The target is serine acetyltransferase from Bacillota.

Target sequence: MKENKFTQLLFFKAWFKKKKIPLIPGILDFIYRVIFSCDIPSSVLIGRGSKFAHRGLGCVLHPRTKIGDDCKIFQKVTIGSRNGEGPPVVGDNVYIGAGACILGEIKIGNDVKIGANSVVLNDIPDGCIVVGIPGKIIKNEKT

Starting antibody Fv (chains numbered sequentially, H: for heavy and L: for light, target residues unprefixed): VH: QITLKESGPTLVKPTQTLTLTCTFSGFSLSTSGMGVSWIRQPPGKALEWLALIRRNGDIYNNPSLKSRLTVTKDTSKNQVVLTMTNMDPVDTATYYCAREVFPSAFDYWGQGTLVTVSS VL: DIQMTQSPSSLSTSVGDRVTITCRASQGVRYYLAWYQQKPGKAPKLLIYEASNLQSGVASRFSGSGSGTDFTFTISSLQPEDVATYFCQQNWMMPYTFGQGTKLEIK

All structures and binding effects here are computed, and only experiments could confirm them.

## Two loops at once

What does H:R54->S + L:W92->Y do? It brings a large predicted loss. In the baseline, H:R54 forms a salt bridge with D123 and hydrogen-bonds to the E105 backbone, while L:W92 lies against V89, G91, K107, G109 and N110 and hydrogen-bonds to D126. Smaller side chains may not span these sites, but the candidate cannot be placed reliably.

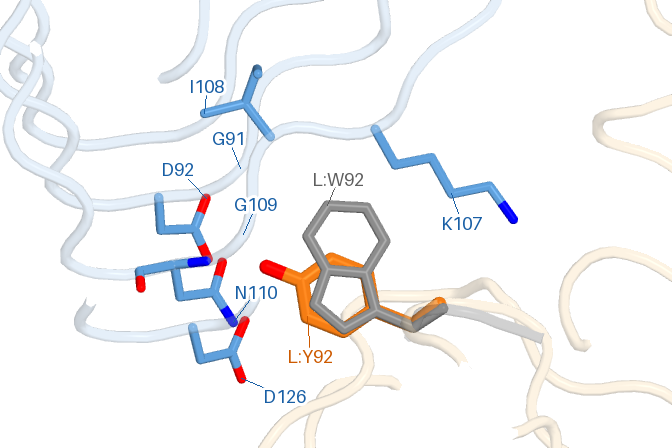
L:W92->Y overlaid on the baseline pose near K107, G109 and D126, with the old side chain gray, the new one orange and target residues blue. In every panel, a dashed line is a polar contact in that particular model; the text goes by what most predictions agree on, which may be fewer bonds.

## Around E85

How does H:R55->S + H:N56->T + H:E100->Y + L:M94->A fare? Predicted binding is greatly improved, and all four mutations enter the baseline.

In CDR-H2, H:S55 replaces arginine's salt bridge to E85 with a hydrogen bond, and H:T56 rests against E85 and E105. New hydrogen bonds link H:S32 to E85, H:Y60 to D123 and the L:W92 backbone to K107. H:Y100 only grazes K107, and L:A94 makes no lasting contact. Removing a glutamate near this acidic surface may help, though no mutation can be credited alone.

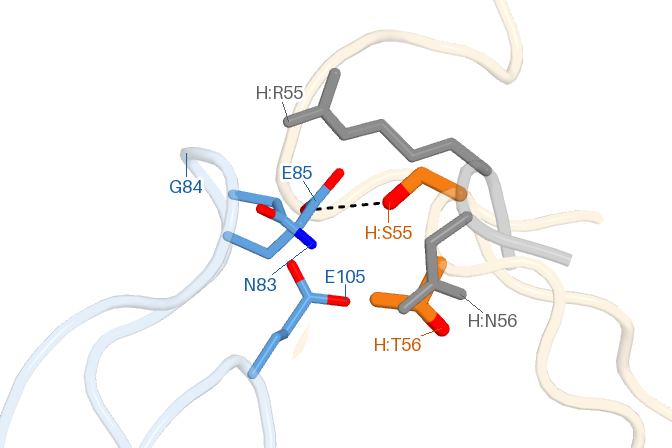
H:R55->S + H:N56->T beside N83, G84, E85 and E105.

## A ring in CDR-L1

What about L:R30->Y? It is expected to reduce affinity sharply. The arginine sits against G91 and forms a salt bridge with D92. Tyrosine cannot supply that charge, a plausible cause, although its own contacts are uncertain.

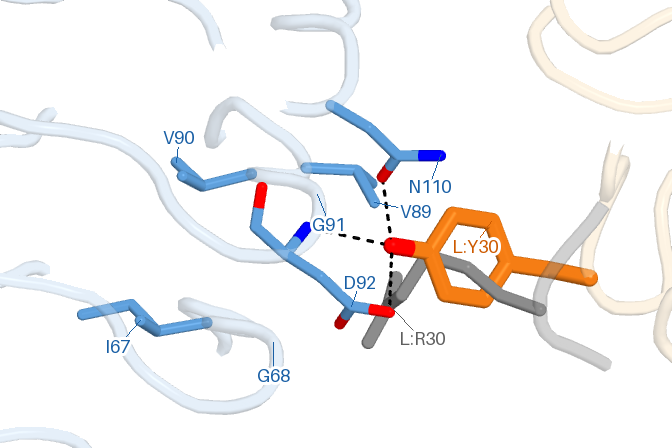
L:R30->Y near G91, D92 and N110.

## Around V89

What follows from H:S55->V + H:Y100->E + H:P103->Y + L:Y32->N? The candidate badly underperforms in silico and has no dependable pose. Valine lacks the hydroxyl that H:S55 offers E85, and both H:P103 and L:Y32 cover V89 in the baseline. Disturbing that nonpolar cover could hurt, as could restoring the glutamate.

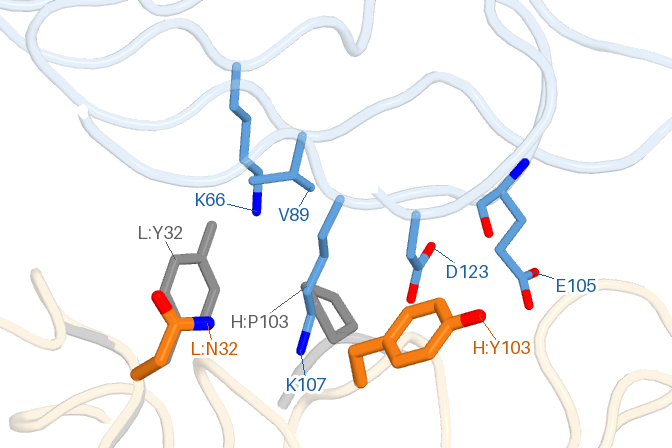
H:P103->Y + L:Y32->N overlaid on the baseline pose near K66, V89 and K107.

## A charge facing E105

How does the interface respond to H:G33->R + H:P103->Q? Predicted binding is much reduced. H:R33 makes a salt bridge with E105 in place of glycine's backbone hydrogen bond, while H:Q103 only brushes V89, where proline packed. The H:S32 bond to E85 and the H:R54 bridge to D123 also disappear. The new charge pairing apparently cannot repay these losses.

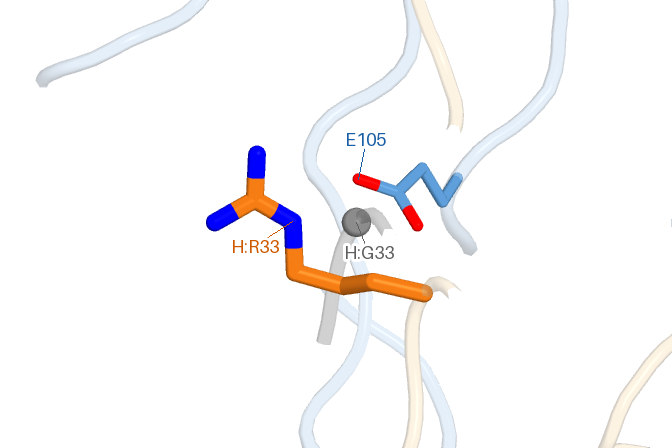
H:G33->R next to E105.

## CDR-H3 and the light chain

What happens with H:Y100->T + H:P103->G + L:A51->V + L:Y96->L? The set is predicted to be strongly deleterious. In the baseline, both tyrosines skim K107, H:P103 meets V89, and L:A51 has no stable target contact. Losing two rings and swapping proline for flexible glycine may loosen the loops, but there is no trustworthy pose to check.

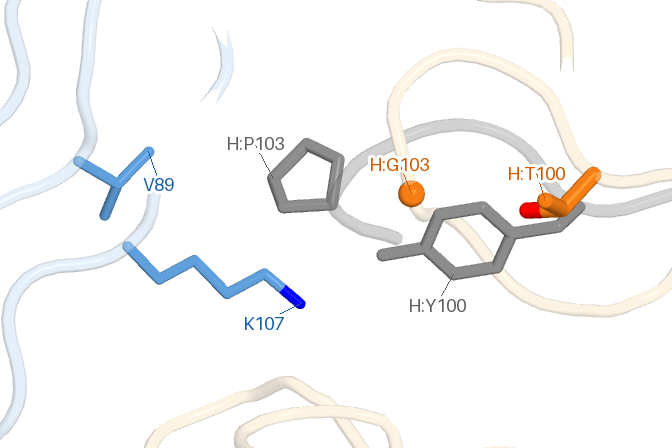
H:P103->G + H:Y100->T with V89 and K107.

## Two tyrosine hydroxyls

Where does H:Y60->F + L:Y96->F lead? To a predicted gain, making this candidate the baseline. H:F60 gives up the hydrogen bond to D123 but stays against it, and L:F96 still just reaches K107. Elsewhere, the L:G28 backbone gains a hydrogen bond to N110. The contacts do not fully explain the gain; perhaps the hydroxyls cost more to strip of water than they return.

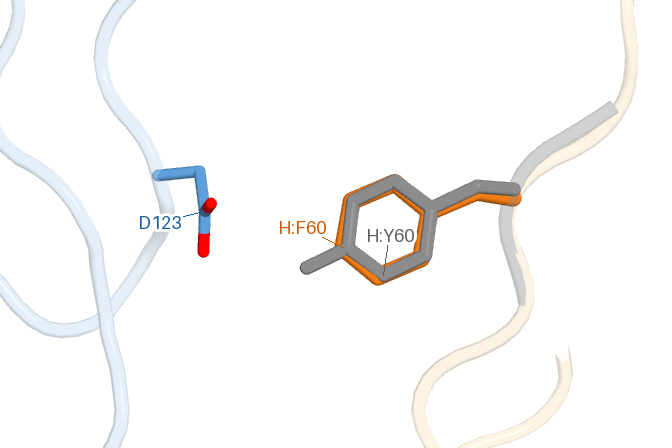
H:Y60->F beside D123.

## CDR-H1 and CDR-H2 together

What is the effect of H:S32->I + H:G33->Y + H:R54->Q + H:S55->R? Predicted binding falls steeply, and no clear pose emerges. Isoleucine cannot reproduce the H:S32 hydrogen bond to E85, and glutamine lacks the charge H:R54 presents to D123. Tyrosine may also crowd the spot where the H:G33 backbone meets E105.

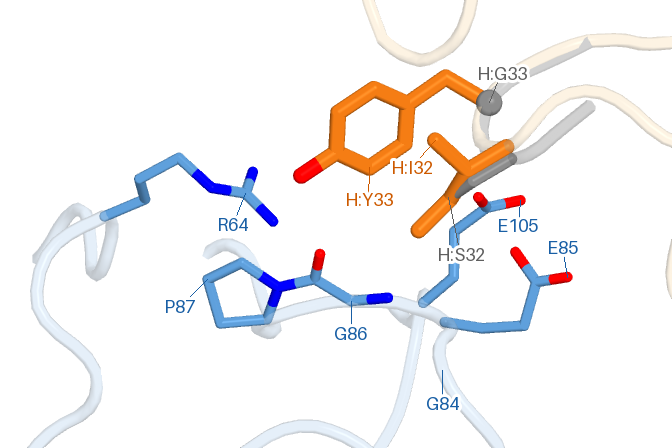
H:G33->Y + H:S32->I overlaid on the baseline pose near E85, P87 and E105.

## The ring at L:92

Does L:W92->F make a difference? Yes, it produces a large predicted loss. Phenylalanine keeps the packing against G91, G109 and N110 and the backbone bond to K107, but loses the hydrogen bond to D126. A new salt bridge between L:E50 and K66 does not compensate, suggesting that tryptophan's ring NH, and perhaps its breadth, matters here.

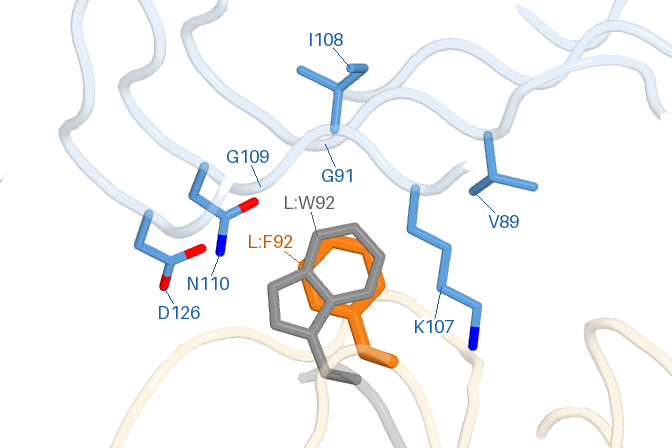
L:W92->F among G91, K107, G109, N110 and D126.

## Lysine facing D92

How does L:R30->K compare? It underperforms the baseline in silico. Lysine preserves the D92 salt bridge and the G91 contact but no longer touches N110. Charge alone therefore seems insufficient, and arginine's broad, flat tip probably fits better.

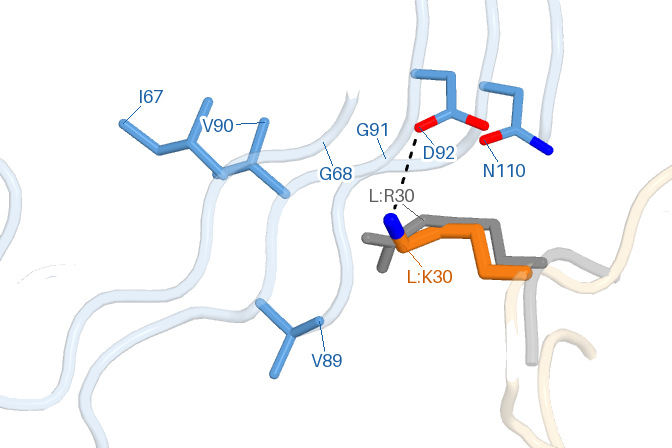
L:R30->K near G91, D92 and N110.

## Serine facing D92

And L:R30->S? This mutation is predicted to be deleterious. Serine hardly reaches D92 and loses the salt bridge along with the G91 and N110 packing. Heavy-chain contacts with D123 also drop away, hinting that L:R30 helps position the whole antibody.

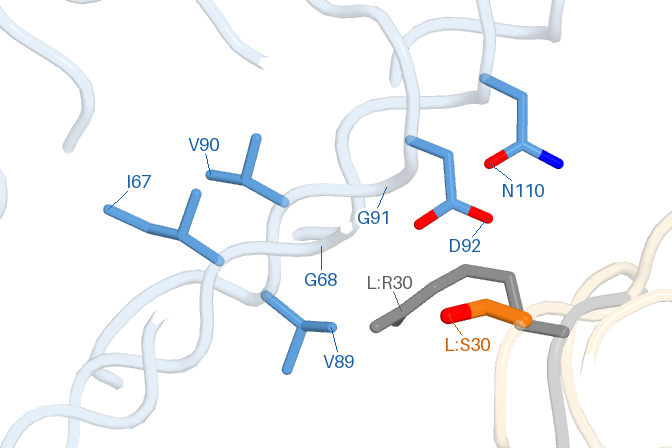
L:R30->S with G91, D92 and N110.

## A side chain at L:28

What comes of L:G28->N? It is expected to enhance affinity and joins the baseline. Asparagine retains glycine's backbone hydrogen bond to N110 and adds a bond to D92. Its amide suits a carboxylate partner, and the benefit probably comes from adding a contact without sacrificing any.

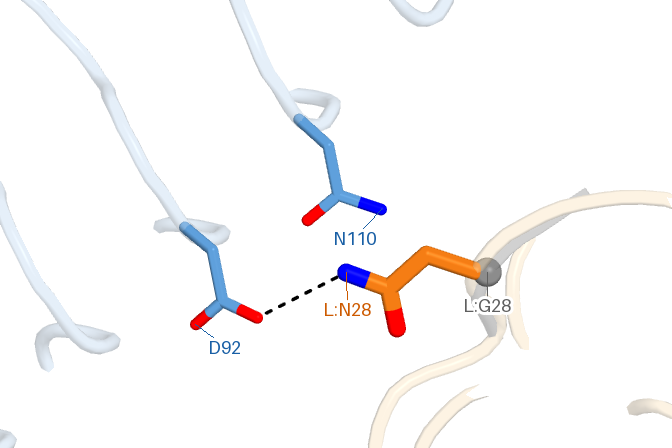
L:G28->N beside D92 and N110.

## Neighbors in CDR-H2

How does H:R54->G + H:S55->T turn out? Predicted binding is greatly reduced, with no reliable placement on the target. Threonine keeps a hydroxyl that might still serve E85, but glycine removes the side chain linking D123 and the E105 backbone. That is the likelier cause, though the pair does not isolate it.

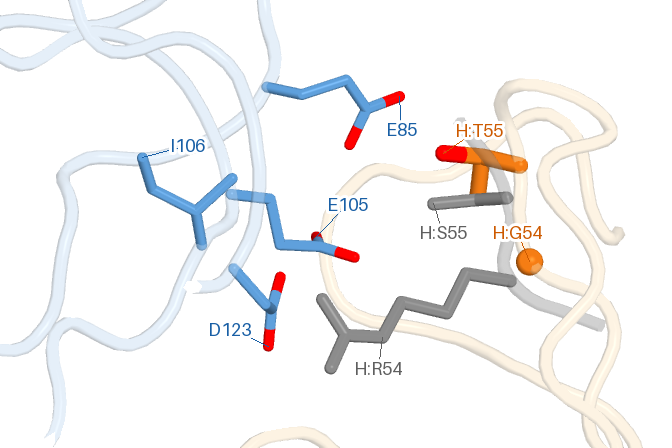
H:R54->G + H:S55->T overlaid on the baseline pose near E85, E105 and D123.

## Around K107

What does H:S30->M + H:F102->V + L:N91->P + L:M93->E yield? A large predicted loss. In the baseline, H:F102 spans V89, E105, I106 and K107, which valine is probably too small to do. Proline may distort the L:N91 backbone that bonds to K107, and glutamate replaces methionine's nonpolar contact there. H:S30 has no persistent contact. The candidate's pose is uncertain, so these remain inferences.

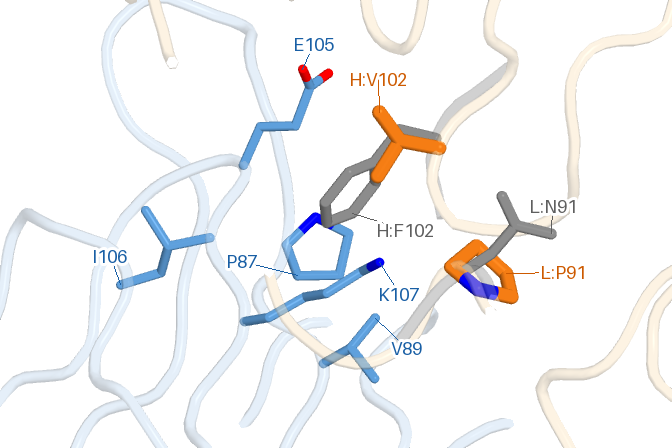
H:F102->V + L:N91->P overlaid on the baseline pose near V89, E105, I106 and K107.

## What this target wants

The best design is the L:G28->N candidate, which also carries H:R55->S + H:N56->T + H:Y60->F + H:E100->Y + L:M94->A + L:Y96->F. It far outperforms the starting antibody in silico, with a confidently modelled interface.

Final sequence: VH: QITLKESGPTLVKPTQTLTLTCTFSGFSLSTSGMGVSWIRQPPGKALEWLALIRSTGDIFNNPSLKSRLTVTKDTSKNQVVLTMTNMDPVDTATYYCARYVFPSAFDYWGQGTLVTVSS VL: DIQMTQSPSSLSTSVGDRVTITCRASQNVRYYLAWYQQKPGKAPKLLIYEASNLQSGVASRFSGSGSGTDFTFTISSLQPEDVATYFCQQNWMAPFTFGQGTKLEIK

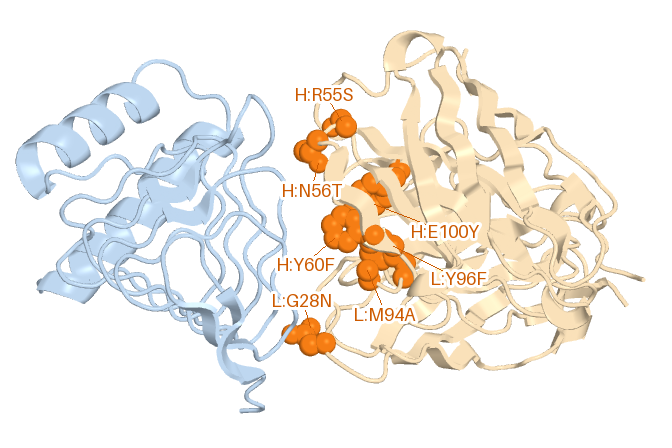
The final complex, with the target pale blue, the antibody pale orange and side chains that differ from the start as orange spheres.

The predictions favor nonpolar cover over V89 and K107, surrounded by partners for the target's acidic residues. Single mutations give the clearest evidence: tryptophan at L:92 to pack and reach D126, arginine at L:30 to engage D92 and N110, and asparagine at L:28 for another bond to D92.

Grouped mutations support the rest less directly. They favor H:R54 between D123 and E105, small residues at H:S32, H:G33, H:S55 and H:T56 near E85 and E105, and the rings of H:F102, H:P103 and L:Y32 over V89. H:Y100 and the L:N91 backbone hydrogen-bond to K107 in the final model, and phenylalanine is preferred to tyrosine at H:60 and L:96 as a pair.

The predictions disfavor shrinking the central aromatics, replacing H:R54 or L:R30, and adding bulk at H:33. Even a conservative swap or a new salt bridge can lower predicted binding when it displaces an existing contact.